Nanobody substitutions against a bacterial helix-turn-helix regulator

The target is a bacterial helix-turn-helix transcriptional regulator: MARINAKALHEQAMRDDPEYRREYEALEEEYNLVEAMLDARQQAGLTQAQVAERMGVKQPVVAKMEGGKSNVSLDTLKRYAKATGTKIKVEFTRV

The starting nanobody, numbered sequentially along its chain: DVQLQASGGGSVQAGGSLRLSCVASQNISDFIAMGWYRQVPGSQRERVALIFGDYILYAGSVEGRFTISRDNAKNSIYLQMNNLKPEDSAVYYCRAQSSNGYWGQGTQVTVSS

A model of the two together, with the target as the first chain:
Amino acid sequence: MARINAKALHEQAMRDDPEYRREYEALEEEYNLVEAMLDARQQAGLTQAQVAERMGVKQPVVAKMEGGKSNVSLDTLKRYAKATGTKIKVEFTRV
Amino acid sequence: DVQLQASGGGSVQAGGSLRLSCVASQNISDFIAMGWYRQVPGSQRERVALIFGDYILYAGSVEGRFTISRDNAKNSIYLQMNNLKPEDSAVYYCRAQSSNGYWGQGTQVTVSS
């Protein structure tokens, strides 16, 4: 049985696919946000539907935010934070 | 609901290799992300490697040395750890994400100089 070697596919794409590379360089920040939202909701003991109710939106809106690649506005993030009993703290780190 | 079973930890000398495995109780193609995290006592867990959609993310400190992989037929992900250093010593956890996030039990990796 053959194993999938994700490192080889990743390294090839970083060399050969400029679009993959650009998305990779943005992905850590995108995933940090997705993970933080999920953690905030789970720590509050809330379902996606309950967060959606608190935000005044339909549940699929929350599911899409938590799935990434949704271009969530700052206003929407603030409402999500309020719904989950958290605050947003933003830091820009020198590269 | 979702169970994750991590294994493959152990003790090795610096420069050695280990391979971690994580088996999920459901079809792993249903998760939006799966990955490996590690924790040293007194510190927060840090993300080591992640499969997120079609992309893979590595922590800078392990890039080039560690390789995450996925075997959908076995509902498993793996972490091949090469050229291990004492600073890689930690408890390693697997995580899977769908509508909720799930954590596996930790497996200890100890690297002696």
């Amino acid at each position: 049985m053959a194993r999938i070697n994700a490192k080889a596919l990743h390294e090839q794409a970083m060399r050969d696919d400029p679009e993959y590379r650009r998305e990779y360089e943005a992905l850590e920040e995108e995933y940090n946000l997705v993970e933080a939202m999920l953690d905030a909701r789970q720590q509050a003991g809330l379902t996606q539907a309950q967060v959606a109710e608190r935000m005044g939106v339909k549940q699929p809106v929350v599911a899409k935010m938590e799935g990434g690649k949704s271009n969530v506005s700052l206003d929407t993030l603030k409402r999500y934070a309020k719904a989950t009993g958290t605050k947003i703290k933003v830091e820009f780190t020198r590269v | 609901d979702v169970q994750l079973q991590a294994s493959g930890g152990g003790s090795v000398q610096a420069g050695g290799s280990l391979r971690l495995s994580c088996v999920a109780s459901q079809n792993i193609s249903d998760f939006i992300a799966m990955g490996w995290y590690r924790q040293v006592p007194g510190s927060q867990r840090e993300r080591v490697a992640l499969i997120f959609g079609d992309y893979i993310l590595y922590a800078g400190s392990v890039e080039g040395r560690f390789t995450i992989s996925r075997d959908n037929a076995k509902n498993s992900i793996y972490l091949q750890m090469n050229n291990l250093k004492p600073e890689d010593s930690a408890v390693y956890y697997c995580r899977a994400q769908s509508s909720n996030g799930y954590w596996g039990q930790g497996t200890q990796v100890t690297v002696s100089s």

All structures and outcomes here are a model's predictions, and none has been measured.

1. We begin with Y55->R in the binder's CDR2, where the tyrosine lies against target Y20, E23 and L27 and hydrogen-bonds to E23. The substitution is computed to be strongly favorable, and this design becomes the parent. R55 keeps only the L27 contact, while binder F52 reaches target E30. A positive charge may suit this acidic surface, though R55 shows no salt bridge.

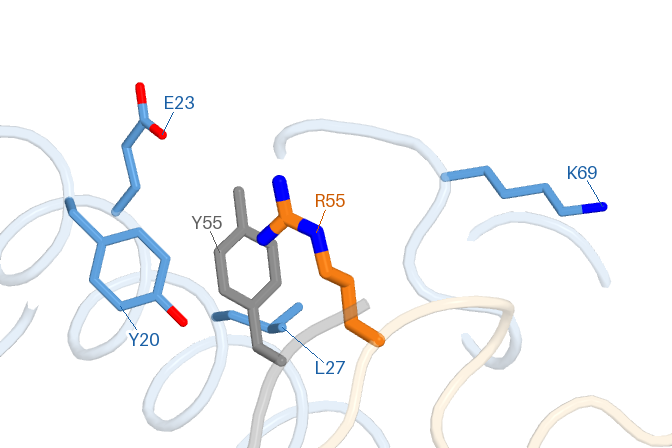
Y55->R near target Y20, E23, L27 and K69, with the old side chain gray, the new one orange and target residues blue. These views use one predicted model apiece and draw its polar contacts as dashes; some don't hold up in repeat predictions, and the text doesn't count them.

2. Next come Y58->V in CDR2 and G101->S in CDR3, whose backbones hydrogen-bond to target Y24 and Q42, respectively. The pair is computed to be unfavorable, so the parent stays. Both backbone bonds survive, but hydrogen bonds to target K7, H10 and R41 disappear elsewhere, which may explain the cost.

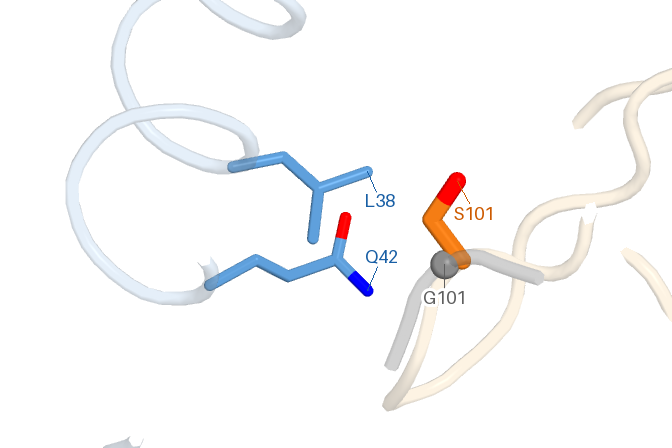
G101->S beside target L38 and Q42.

3. This round combines R95->K, Q97->S and G101->H in CDR3. R95 forms salt bridges with target E35 and D39, Q97 contacts Y31, L38 and E66, and G101 bonds to Q42. The result is computed to be strongly unfavorable. K95 bridges only to E35, and S97 just grazes Y31 and L38. New contacts from H101 to target E35, L38 and D39 apparently cannot compensate.

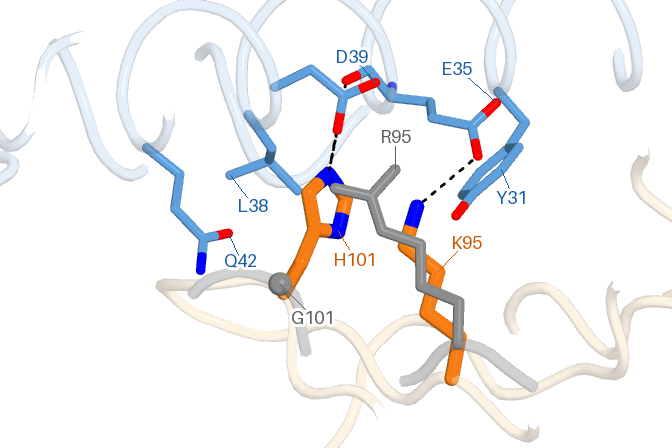
G101->H and R95->K with target Y31, E35, L38, D39 and Q42.

4. Now take L50->N in CDR2 with N100->K in CDR3. The leucine rests on target Y31, and the asparagine hydrogen-bonds to target R41. Together they are computed to be strongly unfavorable, and the model cannot place the binder reliably. Losing a hydrophobic partner for Y31 could be responsible, as could bringing lysine close to arginine.

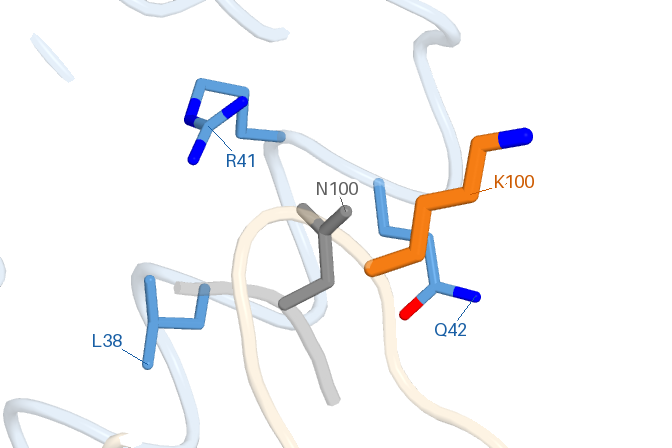
N100->K near target L38, R41 and Q42.

5. We try F52->Y and G53->K in CDR2 with S99->N in CDR3. F52 touches target L27, E30 and Y31, G53 has no steady partner, and the S99 backbone bonds to target R41. This combination is computed to be favorable and becomes the parent. Y52 adds a hydrogen bond to E30, and N99 also reaches target Q48. K53 lies along L27, forms a salt bridge with E30 and bonds to the target's G68 backbone. Serving E30 with two partners plausibly helps, though the credit cannot be divided.

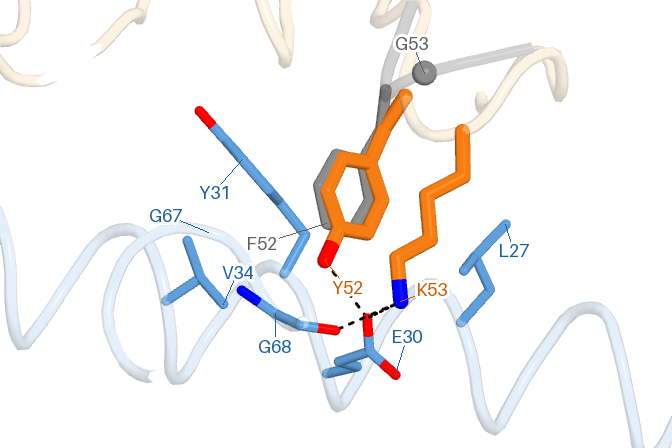
F52->Y and G53->K among target L27, E30, Y31, V34, G67 and G68.

6. Consider L57->E in CDR2 with N99->L and G101->T in CDR3. L57 nestles against target Y24, L27 and E28, N99 contacts R41 and Q48, and G101 bonds to Q42. The set is computed to be strongly unfavorable, leaving no dependable binding geometry. An acid in a partly hydrophobic patch beside E28 is one suspect among the three.

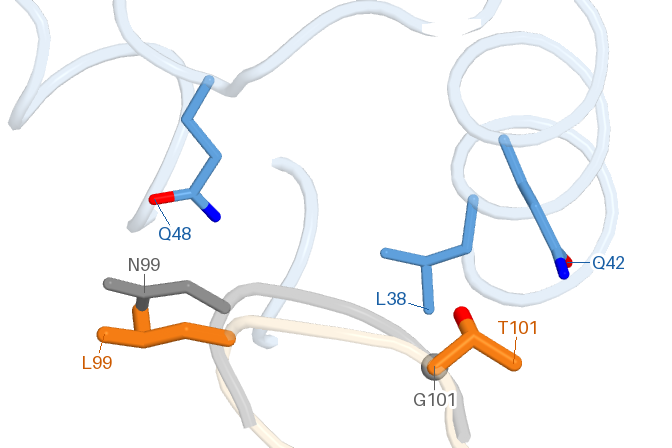
N99->L and G101->T near target L38, Q42 and Q48.

7. Here we pair L57->F with Q97->D. The leucine covers target Y24, L27 and E28, while the glutamine touches L38 and hydrogen-bonds to Y31 and the E66 backbone. The change is computed to be favorable, and both substitutions carry forward. F57 covers the same patch, perhaps more fully. D97 keeps the Y31 bond and nestles against Y31 and L38, and binder R47 gains a salt bridge to target E28. Either substitution could supply the benefit.

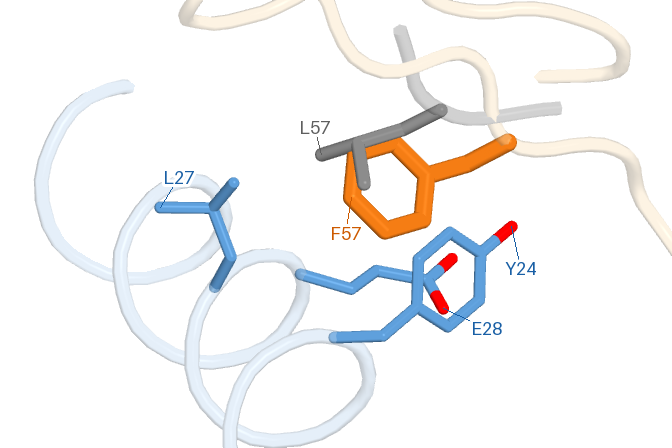
L57->F against target Y24, L27 and E28.

8. We turn to F57->E with N100->R. F57 sits on target Y24, L27 and E28, and N100 bonds to R41 and touches Q42. These substitutions are computed to be strongly unfavorable, and the binder's placement becomes uncertain. Each puts a charge near a like charge, E57 by target E28 and R100 by target R41, so repulsion is plausible.

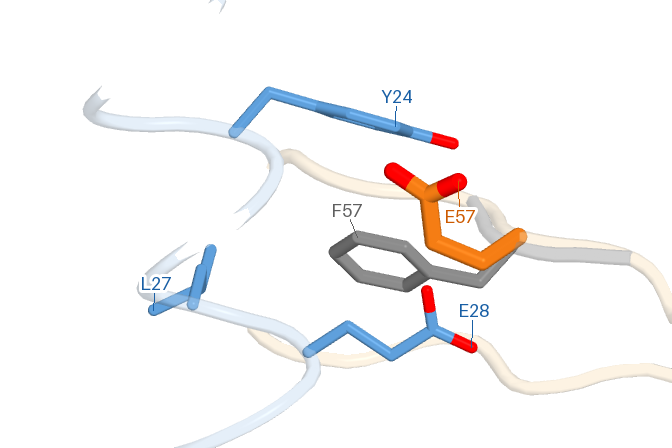
F57->E, laid onto the parent's pose, with target Y24, L27 and E28.

9. N99->L now comes alone, at a CDR3 position whose backbone bonds to target R41. It is computed to be strongly unfavorable, with no trustworthy complex. A backbone contact does not explain this, but the site may need a small polar side chain. This substitution could also account for round 6.

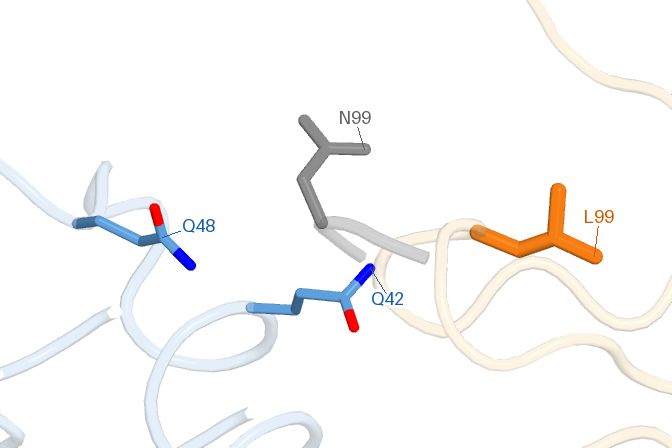
N99->L, laid onto the parent's pose, near target Q42 and Q48.

10. Next we test Y52->D with N100->T. Y52 contacts target L27, E30 and Y31, and N100 contacts R41 and Q42. The outcome is computed to be strongly unfavorable. The binder shifts, with D52 bonding to Y31 and T100 to the L38 backbone. Binder A33 leaves Y31 and K53 leaves L27, and this lost packing probably outweighs new salt bridges to target E30 and K69.

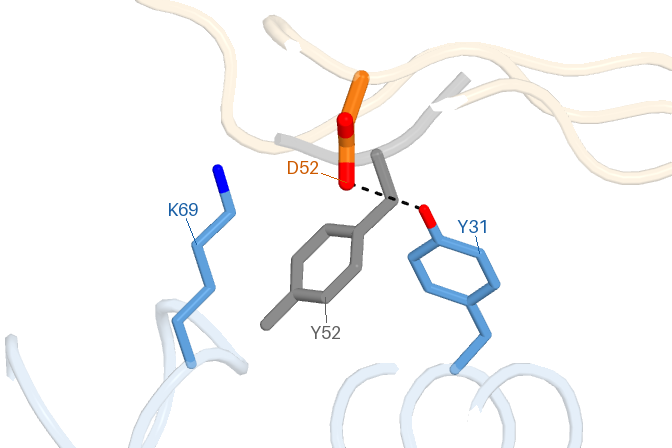
Y52->D with target Y31 and K69, the old binder laid onto the new pose.

11. I32->W in CDR1 comes with G101->T. The isoleucine only brushes target V34, E66 and G67, and the glycine backbone bonds to Q42. The pair is computed to be roughly neutral, and the parent is retained. W32 settles against E66 and G67, and T101 leans on Q42 as binder N100 loses that contact. The extra contacts seem to add little.

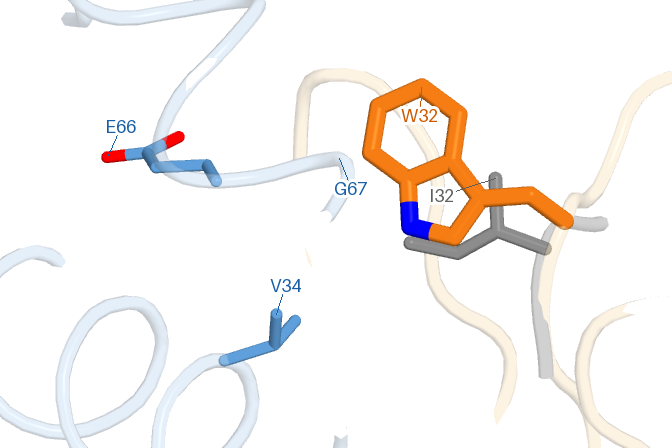
I32->W beside target V34, E66 and G67.

12. K53->D reverses the charge of a CDR2 residue that contacts target L27, E30 and G68. On its own, it is computed to be unfavorable. D53 forms a salt bridge with target K69 instead of E30, while binder D97 loses its bond to Y31 and N99 its bond to R41. E30 appears to be the more useful partner.

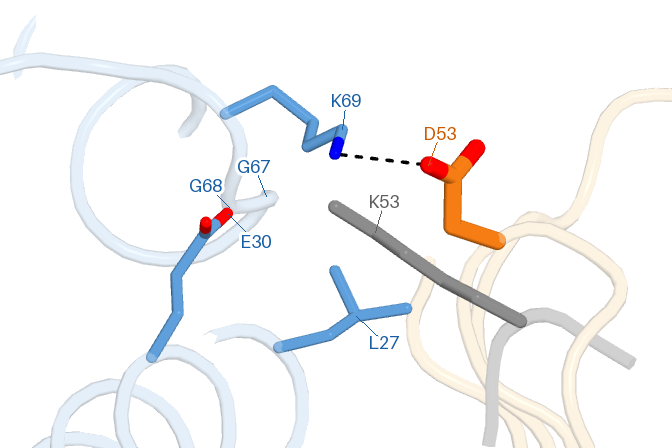
K53->D among target L27, E30, G67, G68 and K69.

13. N100->Q lengthens the amide that bonds to target R41 and touches Q42. Its effect is computed to be about neutral, so we keep the parent. Q100 retains Q42 but loses the R41 bond, and binder R47 loses its bridge to target E28. Neither interaction seems essential.

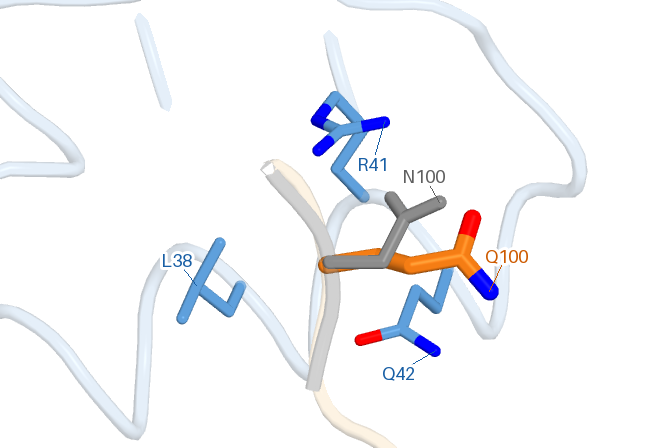
N100->Q near target L38, R41 and Q42.

14. Within CDR2, we combine R55->D and F57->W. R55 lies against target Y20 and L27, and F57 against Y24, L27 and E28. Jointly they are computed to be strongly unfavorable. D55 pairs with target K69, W57 loses L27, and binder K53 gives up L27, E30 and G68. The charge reversal or the bulkier ring may pull the loop out of place.

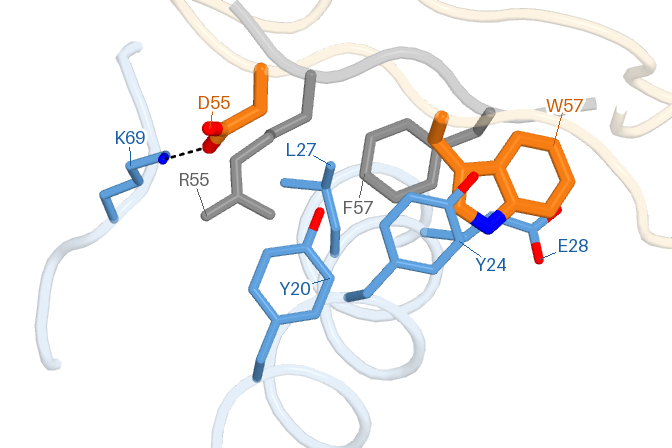
F57->W and R55->D with target Y20, Y24, L27, E28 and K69.

15. Now we make Y52->H and N100->F. The tyrosine spans target L27, E30 and Y31, and the asparagine meets R41 and Q42. This variant is computed to be strongly unfavorable. H52 touches only Y31, and F100 rests on R41 and Q42 without a hydrogen bond. Since round 13 tolerates losing that bond, reduced packing at 52 or bulk at 100 is the likelier cause.

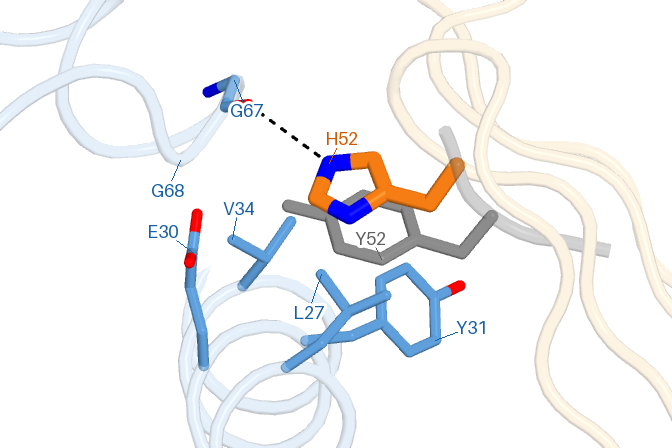
Y52->H among target L27, E30, Y31, V34, G67 and G68.

16. F57->Y adds a hydroxyl to the ring lying against target Y24, L27 and E28. The addition is computed to be strongly unfavorable, and no reliable docking emerges. With no contacts to inspect, we can only infer that the patch lacks room or a partner for a polar tip.

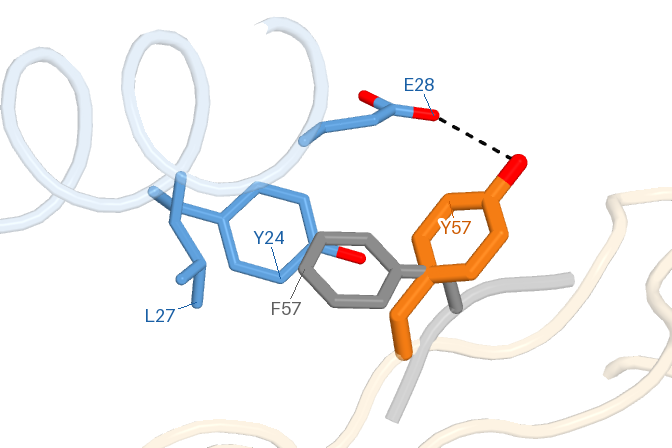
F57->Y against target Y24, L27 and E28.

17. In CDR3, we try R95->D with N99->R. R95 bridges to target E35 and D39, and the N99 backbone bonds to R41. The combination is computed to be strongly unfavorable, and the model finds no convincing arrangement. D95 would face two acids and R99 could crowd R41, so either may be responsible.

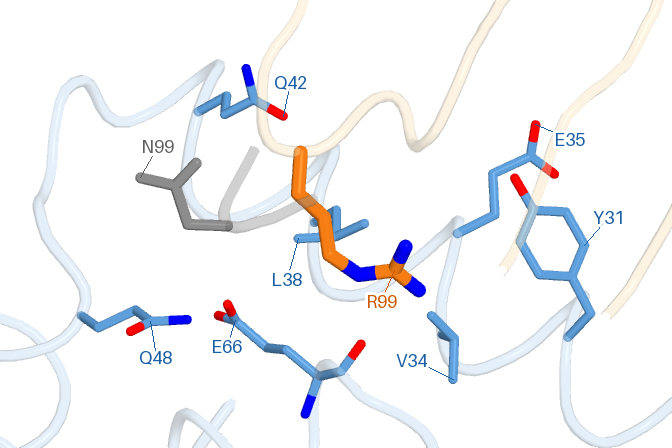
N99->R, laid onto the parent's pose, with target Y31, V34, E35, L38, Q42, Q48 and E66.

The best design is the parent from round 7, carrying F52->Y, G53->K, Y55->R, L57->F, Q97->D and S99->N. It is computed to be strongly favorable relative to the start, with a confidently modelled interface.

Its sequence is: DVQLQASGGGSVQAGGSLRLSCVASQNISDFIAMGWYRQVPGSQRERVALIYKDRIFYAGSVEGRFTISRDNAKNSIYLQMNNLKPEDSAVYYCRADSNNGYWGQGTQVTVSS

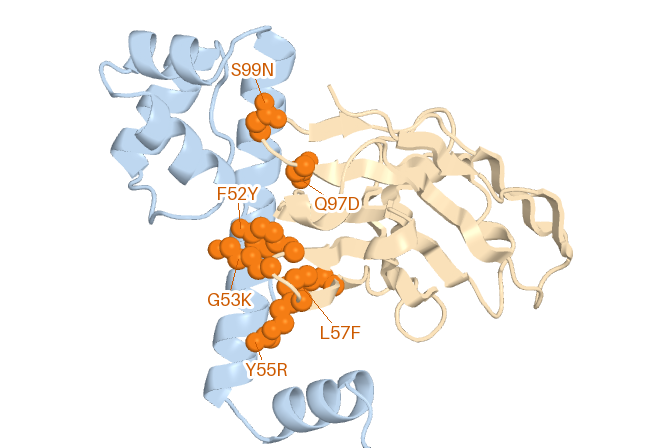
The final complex, with the target pale blue, the binder pale orange and side chains that differ from the start as orange spheres.

So what does this target want? The predictions favor positive charge along its acidic helical face: binder R47 for target E28 and E35, K53 for E30, and R95 for E35 and D39, with R55 near Y20 and L27. They also favor hydrophobic cover, with binder F57 over target Y24 and L27, Y52 across L27 and Y31, and A33 and L50 against Y31. In CDR3, they favor modest polar residues: D97 at target Y31, N99 at R41, and asparagine or glutamine at 100 beside Q42.

The clearest things to avoid, each tested alone, are tyrosine at binder position 57, leucine at 99 and aspartate at 53. Combined substitutions also caution against acids at 55, 57 and 95, smaller residues at 52, and positive charge at 100. Salt bridges to target K69 appear only in designs predicted to be less favorable than their parent.